User: How does a binder grip a sheet where greasy isoleucines lie among charged side chains and exposed loop backbone? That is the problem posed by ThiS, a thiamine biosynthesis protein from Thermoprotei.

Target: MVIVRIIDESIKEVNLECSNKSSVNLHKLIEILELNNDIEYMVISDGKVLDESEDICRYKKVIVTVLAEGG

Starting nanobody: QVQLQESGGGLEQPGGSLRLSCATSGVDSDFWMIGWYRQAPGKQRELVATFILGPMTRYADFVEGRFTISRDNAKNTVYLQMNGLRPEDTAVYYCHAFDLESNDPDDDDYWGQGTQVTVSS

The predicted pose of the binder on its target:
């Protein structure tokens, strides 16, 4: 089970059930959570932005937010 | 221990300006989200502006370029400069910090006590 904190206009939390037989990358996560496909998201865990291909199910908690622009 | 203290709220006229301050302790601004949410009476708390992973910023659409988030790391203070104030900006403004390094789902975000901003019609 992975806790997904979604931080966009509001703060939400979802518990993601993971299978031992499949992985969940960012694209799959967007699909599962029914997030807006027209928006670019990033996933953060342990203070680091995860690669799009990274398996979310490796983590206890991840943070999903809209891809921020540099300041 | 994380502590957040807001100040700078008050009563203002439409078109006026205010600068909110959030004094922080125990927050590493490079590995945190830190910024501002607001809550108007009868509404849900909503994002206004935040820093994320250091200098990156995000603003809510309703800000429309009127507000600017900034910070002074030497003073551990985050600011919200609010210009072009409108009556609909009336709300309690909260400083919010979110620990992007935490693996503890029950202990990763913190709120200040809020500062009231009132824009008269």
């Amino acid at each position: 089970m992975v806790i997904v904190r979604i931080i966009d206009e509001s703060i939400k939390e979802v518990n993601l059930e993971c299978s031992n037989k499949s992985s969940v990358n960012l694209h799959k996560l967007i699909e599962i959570l029914e997030l807006n496909n027209d928006i670019e998201y990033m996933v953060i865990s342990d203070g680091k932005v995860l690669d799009e291909s990274e398996d979310i199910c490796r983590y206890k908690k991840v943070i999903v937010t809209v891809l921020a622009e540099g300041g | 221990q994380v502590q957040l203290q807001e100040s700078g709220g008050g009563l203002e006229q439409p078109g006026g300006s205010l600068r909110l301050s959030c004094a922080t302790s125990g927050v590493d601004s490079d590995f945190w989200m830190i910024g501002w949410y607001r809550q108007a009476p009868g509404k849900q708390r909503e994002l206004v502006a935040t820093f994320i992973l250091g200098p990156m910023t995000r603003y809510a659409d309703f800000v429309e370029g009127r507000f600017t988030i900034s910070r002074d790391n030497a003073k551990n203070t985050v600011y919200l400069q609010m210009n072009g104030l409108r009556p609909e900006d009336t709300a309690v403004y909260y400083c919010h910090a979110f620990d992007l390094e935490s693996n503890d789902p029950d202990d990763d975000d913190y709120w200040g006590q809020g500062t009231q901003v009132t824009v008269s019609s």

Reply: It has to cover the hydrocarbon while giving the polar groups partners. At the start, the nanobody's CDR3 lies across target I3, I7, I44 and I63, bonds to the backbone of G47, and forms salt bridges with R5 and K61. Numbering is sequential along each chain, with no antibody scheme. All structures and effects here are computed, and none is confirmed by experiment.

User: Taking the best design so far as the parent each time, what does N103Q in CDR3 do?

Reply: The mutant ranks about level with the parent, which stays. Asparagine only grazes target S45, D46 and K61. The longer glutamine reaches a hydrogen bond with S45, but that brings no evident gain here.

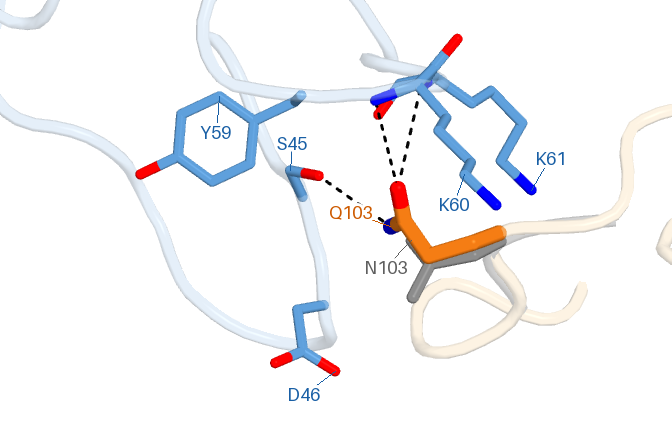
N103Q near target S45, D46 and K61, with the old side chain gray, the new one orange and target residues blue. The close-ups each come from a single predicted structure, whose polar contacts are dashed; the text follows the consensus of the predictions, so the two can differ.

User: And L100N, E101K and N103L, all in CDR3?

Reply: Predicted affinity is essentially unchanged, so none is kept. Binder N100 retains the backbone bond to target G47 but loses I63, while K101 removes a like-charge pairing with D46, which L103 also touches. The salt bridge from binder D108 to target R5 disappears. Gains and losses may cancel.

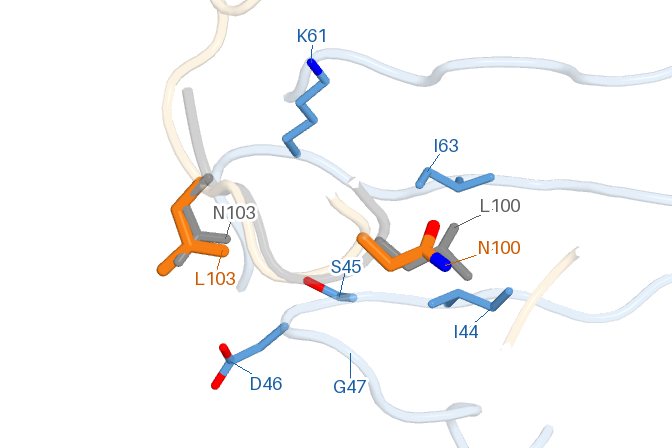
L100N and N103L beside target I44, D46, G47 and I63.

User: What about S102T, N103Q and D109Q in the same loop?

Reply: This mutant outperforms the parent in silico and takes its place. Binder T102 preserves the backbone bond to target K61. Q103 bonds to S45 and now also to the backbone of K60, resting against Y59 and K60. Q109 gives up a salt bridge with R5. Since N103Q alone changes little, the combination may seat the loop better, but no single replacement can be credited.

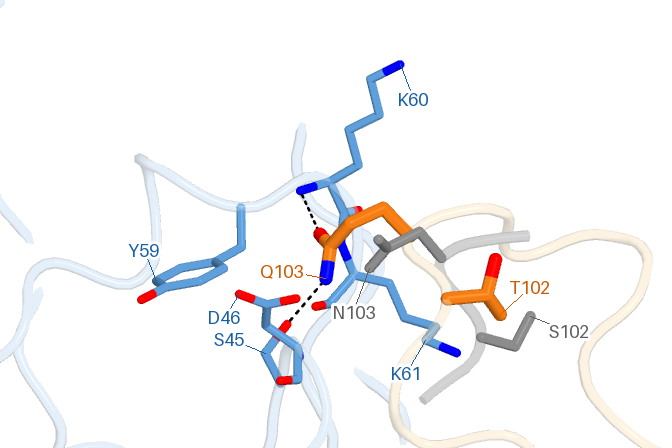
N103Q and S102T near target S45, Y59, K60 and K61.

User: How does F98L in CDR3 fare?

Reply: The modelled interaction gets stronger, and L98 is carried forward. Phenylalanine touches target R5, I7 and I63; leucine keeps R5 and I63. Binder H96 now meets I11, and R58 trades a hydrogen bond with T65 for one with the backbone of D8. A smaller hydrophobic side chain may let the surfaces settle together more easily.

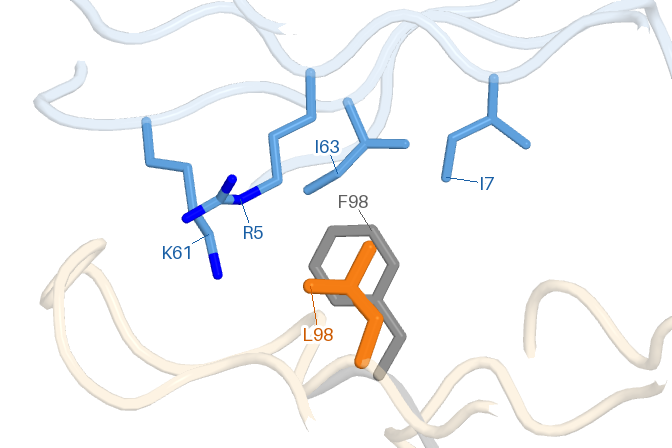
F98L with target R5, I7 and I63.

User: What happens with L53I in CDR2 and L100F in CDR3?

Reply: The pair is predicted to improve binding and joins the parent. Binder I53 covers target I44, K48 and V49, where leucine touches G47 and K48. F100 leaves I63 and lies against I44 and G47, keeping its backbone bonds to D46 and G47; glycine, lacking a side chain, leaves room for a ring. Binder M33 moves from I7 onto I44 and I63. Fuller burial of I44 plausibly explains the joint gain.

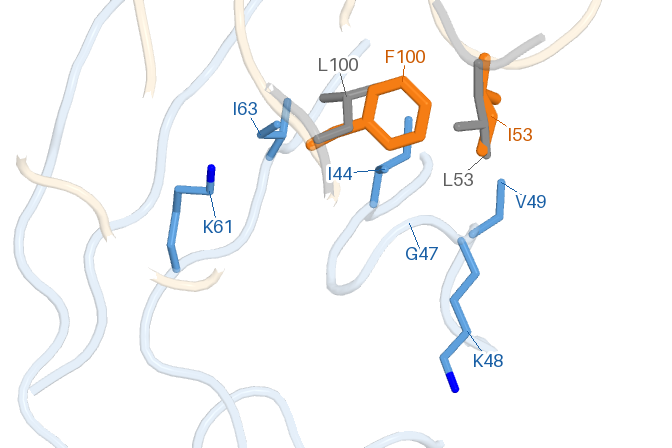
L100F and L53I around target I44, G47, K48 and V49.

User: Suppose M33W in CDR1, I52Q in CDR2 and F100R come together?

Reply: The mutant ranks far lower and is dropped. Binder W33 adds contact with target T65, and Q52 hydrogen-bonds to it, but R100 loses the backbone bond to D46. A charge against I44 and I63 could be costly, as could the bulk of tryptophan; their effects cannot be separated.

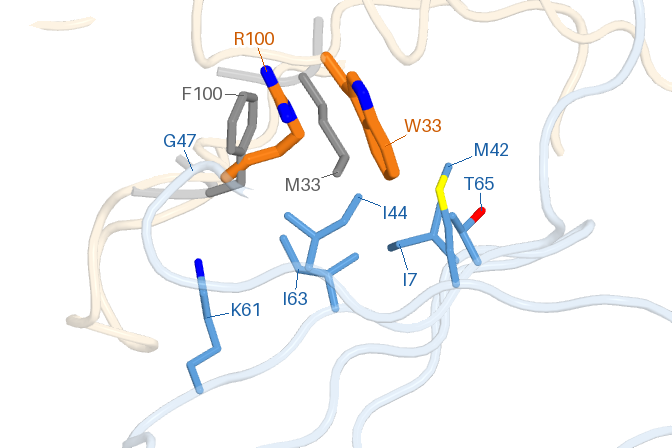
F100R and M33W near target I44, I63 and T65.

User: And I53M with E101K?

Reply: Predicted affinity is much lower, so the parent stays. Binder M53 gains target G47 but loses V49, and K101 touches G47 just as glutamate does. Binder M33 retreats from I44 and I63 to I7, suggesting a shift in the hydrophobic core.

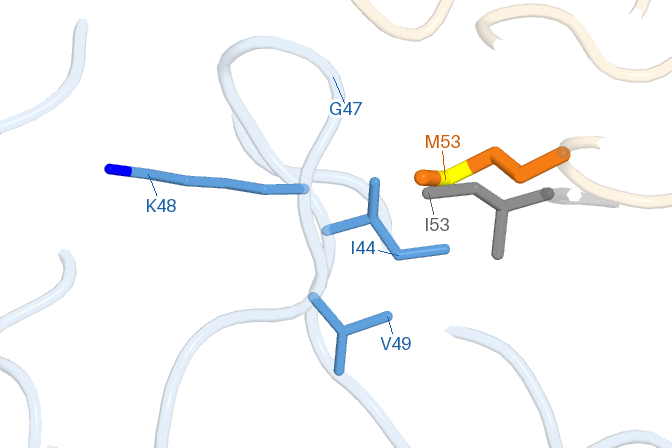
I53M beside target I44, G47, K48 and V49.

User: What does I53M do alone?

Reply: It also underperforms badly in silico, so the lysine is not needed for the loss. Methionine keeps target I44 and K48 but misses V49, and binder M33 shifts as before. Compact, branched isoleucine seems to fill this spot better than a flexible chain.

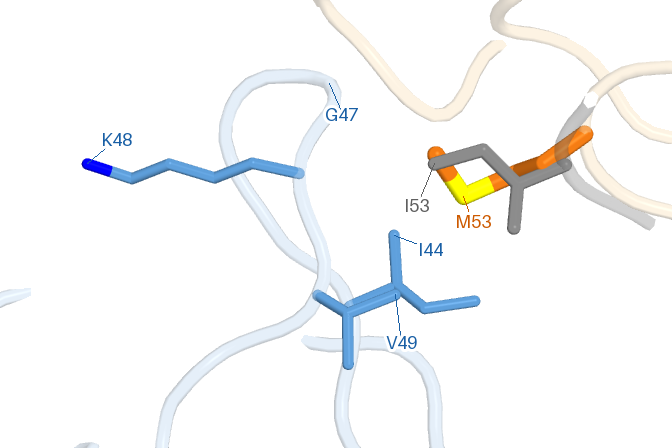
The single replacement I53M with target I44, K48 and V49.

User: What if Q103N restores the original asparagine?

Reply: The modelled interaction gets weaker, and glutamine stays. Asparagine bonds to target D46 and still to the backbone of K60 and K61, but loses S45, while binder F100 loses its backbone bond to D46. Glutamine's reach apparently matters in this parent, though it makes little difference in the starting design.

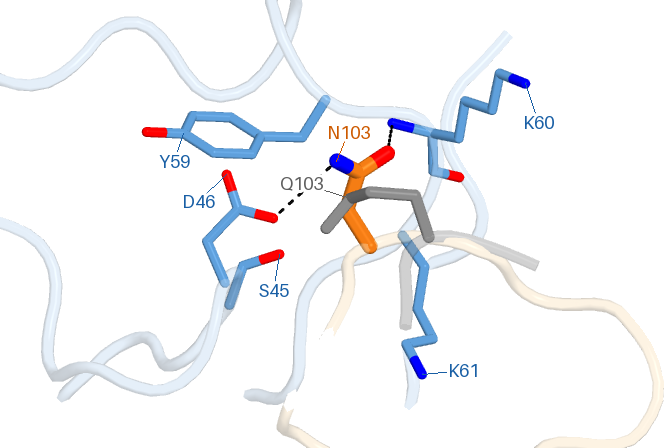
Q103N among target S45, D46, Y59, K60 and K61.

User: How about I52P, F100W and E101L?

Reply: Together they are predicted to impair binding severely and are discarded. Binder P52 loses target T65, L101 still touches G47, and W100 spreads onto K48 and I63. Binder M33 again leaves I44 and I63. Proline may distort CDR2, or tryptophan may crowd the core.

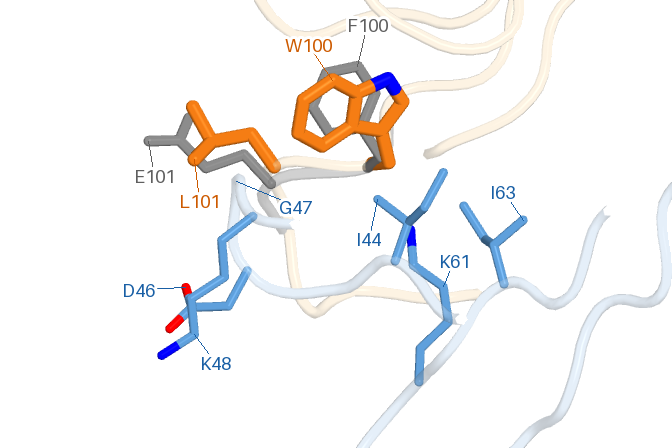
F100W and E101L near target I44, G47, K48 and I63.

User: And L98R?

Reply: It ranks far below the parent, which is retained. Leucine sits against target R5 and I63, whereas the arginine mutant has no reliably predicted placement, so its contacts are unknown. A positive charge between another arginine and an isoleucine is probably a poor match.

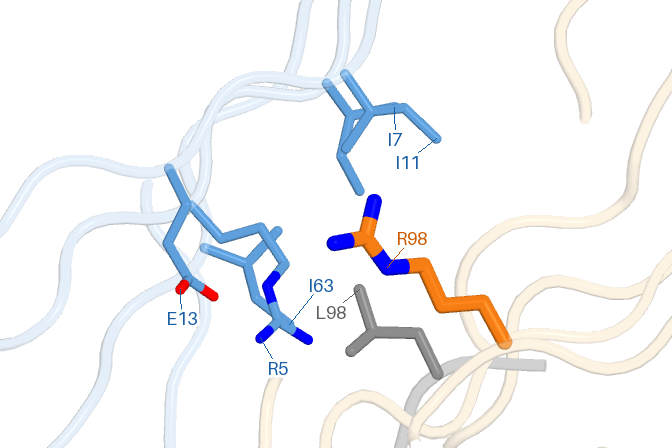
L98R with target R5, I7, I11 and I63.

User: What comes of F31L in CDR1 with T102N and P105R in CDR3?

Reply: The modelled interaction becomes much weaker, and none is kept. Binder L31 loses phenylalanine's contact with target G47, and N102 loses the backbone bond to K61. R105 bonds to K61 through backbone but gives up proline's contacts with I3 and R5. Any of these losses could contribute.

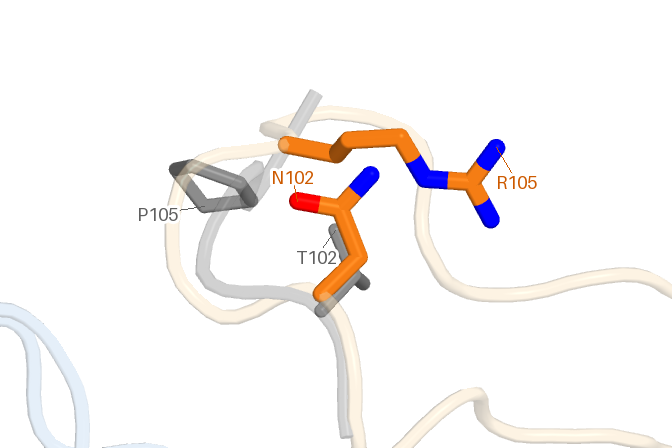
P105R and T102N, with the old binder laid onto the new pose and no target residue near enough to draw.

User: What about H96V, at the base of CDR3?

Reply: The mutant heavily underperforms the parent in silico and is set aside. Histidine only brushes target I11, and valine has no stable contact, which hardly explains so large a loss. Binder M33 leaves I44 and I63, and I53 leaves K48, so histidine may support the loops indirectly.

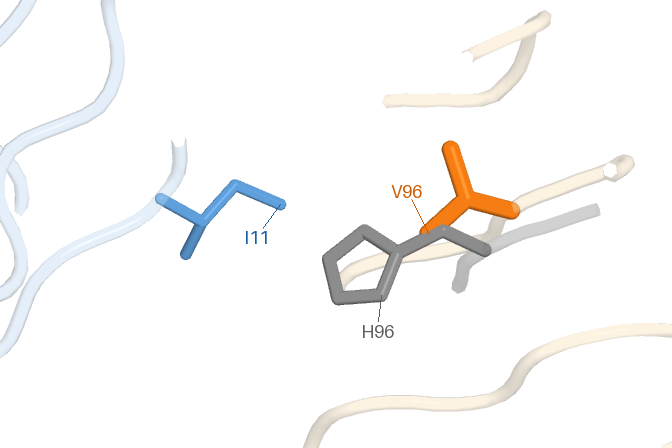
H96V beside target I11.

User: And M56F in CDR2?

Reply: It ranks about the same, so methionine stays. Both side chains rest on target M42, and either hydrophobic shape seems adequate there.

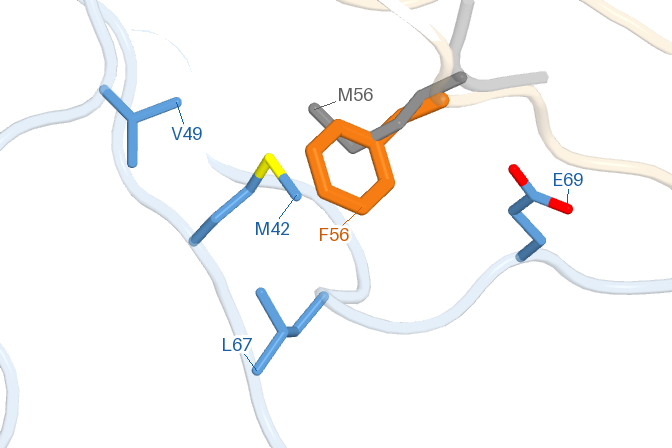
M56F near target M42, V49 and L67.

User: How does I53F compare?

Reply: Predicted affinity falls steeply, and isoleucine is retained. The ring touches target G47, K48 and V49 but loses I44, which binder M33 also leaves. Like methionine, phenylalanine fails to span I44 and V49 together, suggesting that shape matters beyond hydrophobicity.

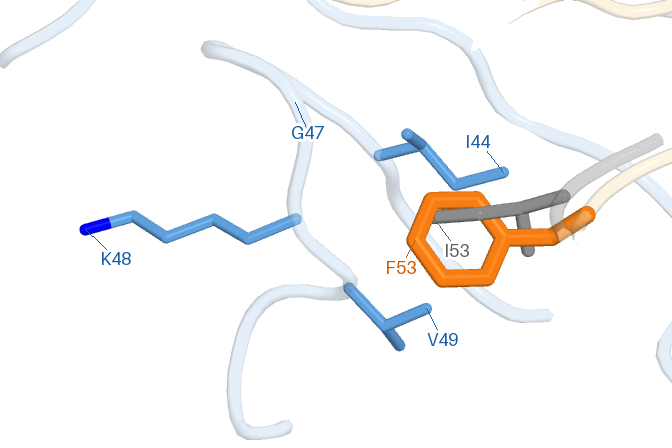
I53F with target I44, G47, K48 and V49.

User: What do F31W in CDR1 and D99N in CDR3 do?

Reply: They rank much lower and are not adopted. Binder W31 extends from target G47 to I44, K48 and V49, while M33 is displaced toward I7. N99 keeps the backbone bond to K61 but removes a negative charge near that lysine. Either crowding or the lost charge could be responsible.

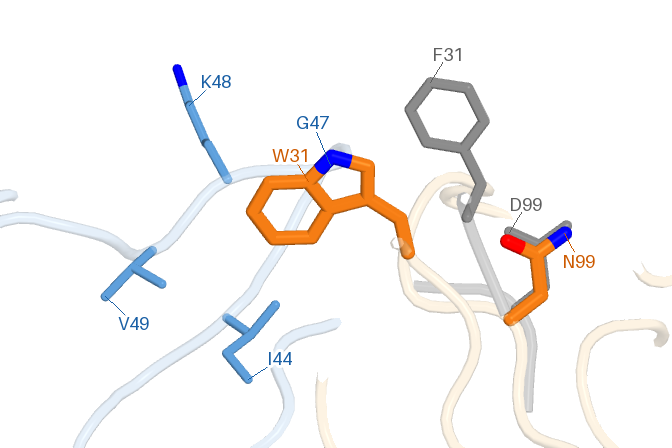
F31W and D99N, with target I44, G47, K48 and V49.

User: And F31S, F100L and D108N?

Reply: This combination is predicted to impair binding greatly, leaving the parent in place. Binder S31 loses target G47, and L100 exchanges side-chain contact with G47 for I63. In CDR3, neutral N108 cannot form aspartate's salt bridges with R5 and K61. That loss is a plausible cause, though not an isolated one.

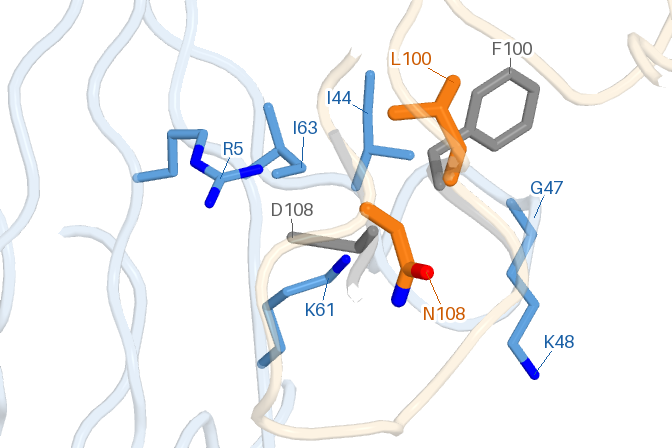
F100L and D108N near target R5, I44, K61 and I63.

User: Which design is best overall, and what does this target want?

Reply: The best carries L53I, F98L, L100F, S102T, N103Q and D109Q. It ranks far higher than the start and has a confidently predicted interface.

Final design: QVQLQESGGGLEQPGGSLRLSCATSGVDSDFWMIGWYRQAPGKQRELVATFIIGPMTRYADFVEGRFTISRDNAKNTVYLQMNGLRPEDTAVYYCHALDFETQDPDDDQYWGQGTQVTVSS

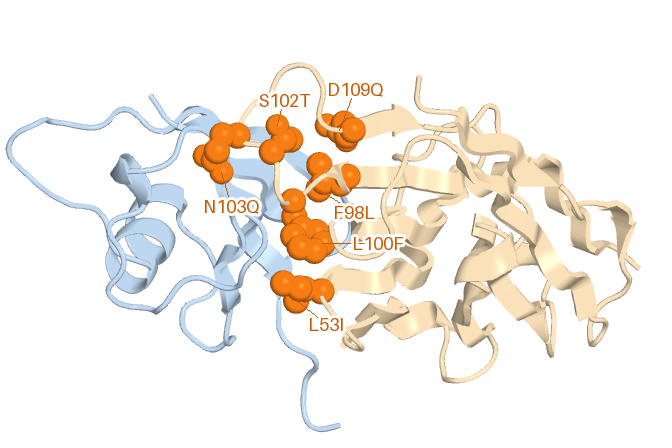
The final complex, with the target pale blue, the binder pale orange and side chains that differ from the start as orange spheres.

The predictions favor closely fitted hydrophobic side chains over the target's sheet: binder I53 spanning I44 and V49, L98 against R5 and I63, and M33 with F100 around I44. Position 56 accepts methionine or phenylalanine against M42.

Around that core, they favor backbone bonds from binder F100 to target D46 and G47 and from D99 and T102 to K61, with Q103 reaching S45. Acidic D108 facing R5 and K61, F31 over G47 and P105 against I3 look worth keeping, though each changes only alongside other replacements.

They disfavor arginine at binder 98, methionine or phenylalanine at 53, and valine in place of H96. Extra bulk also deserves caution: tryptophans at 31, 33 and 100 add contacts, yet each appears in a mutant that ranks far lower. Many low-ranking mutants pull binder M33 off target I44 and I63, so the predictions favor preserving that fit over simply touching more surface.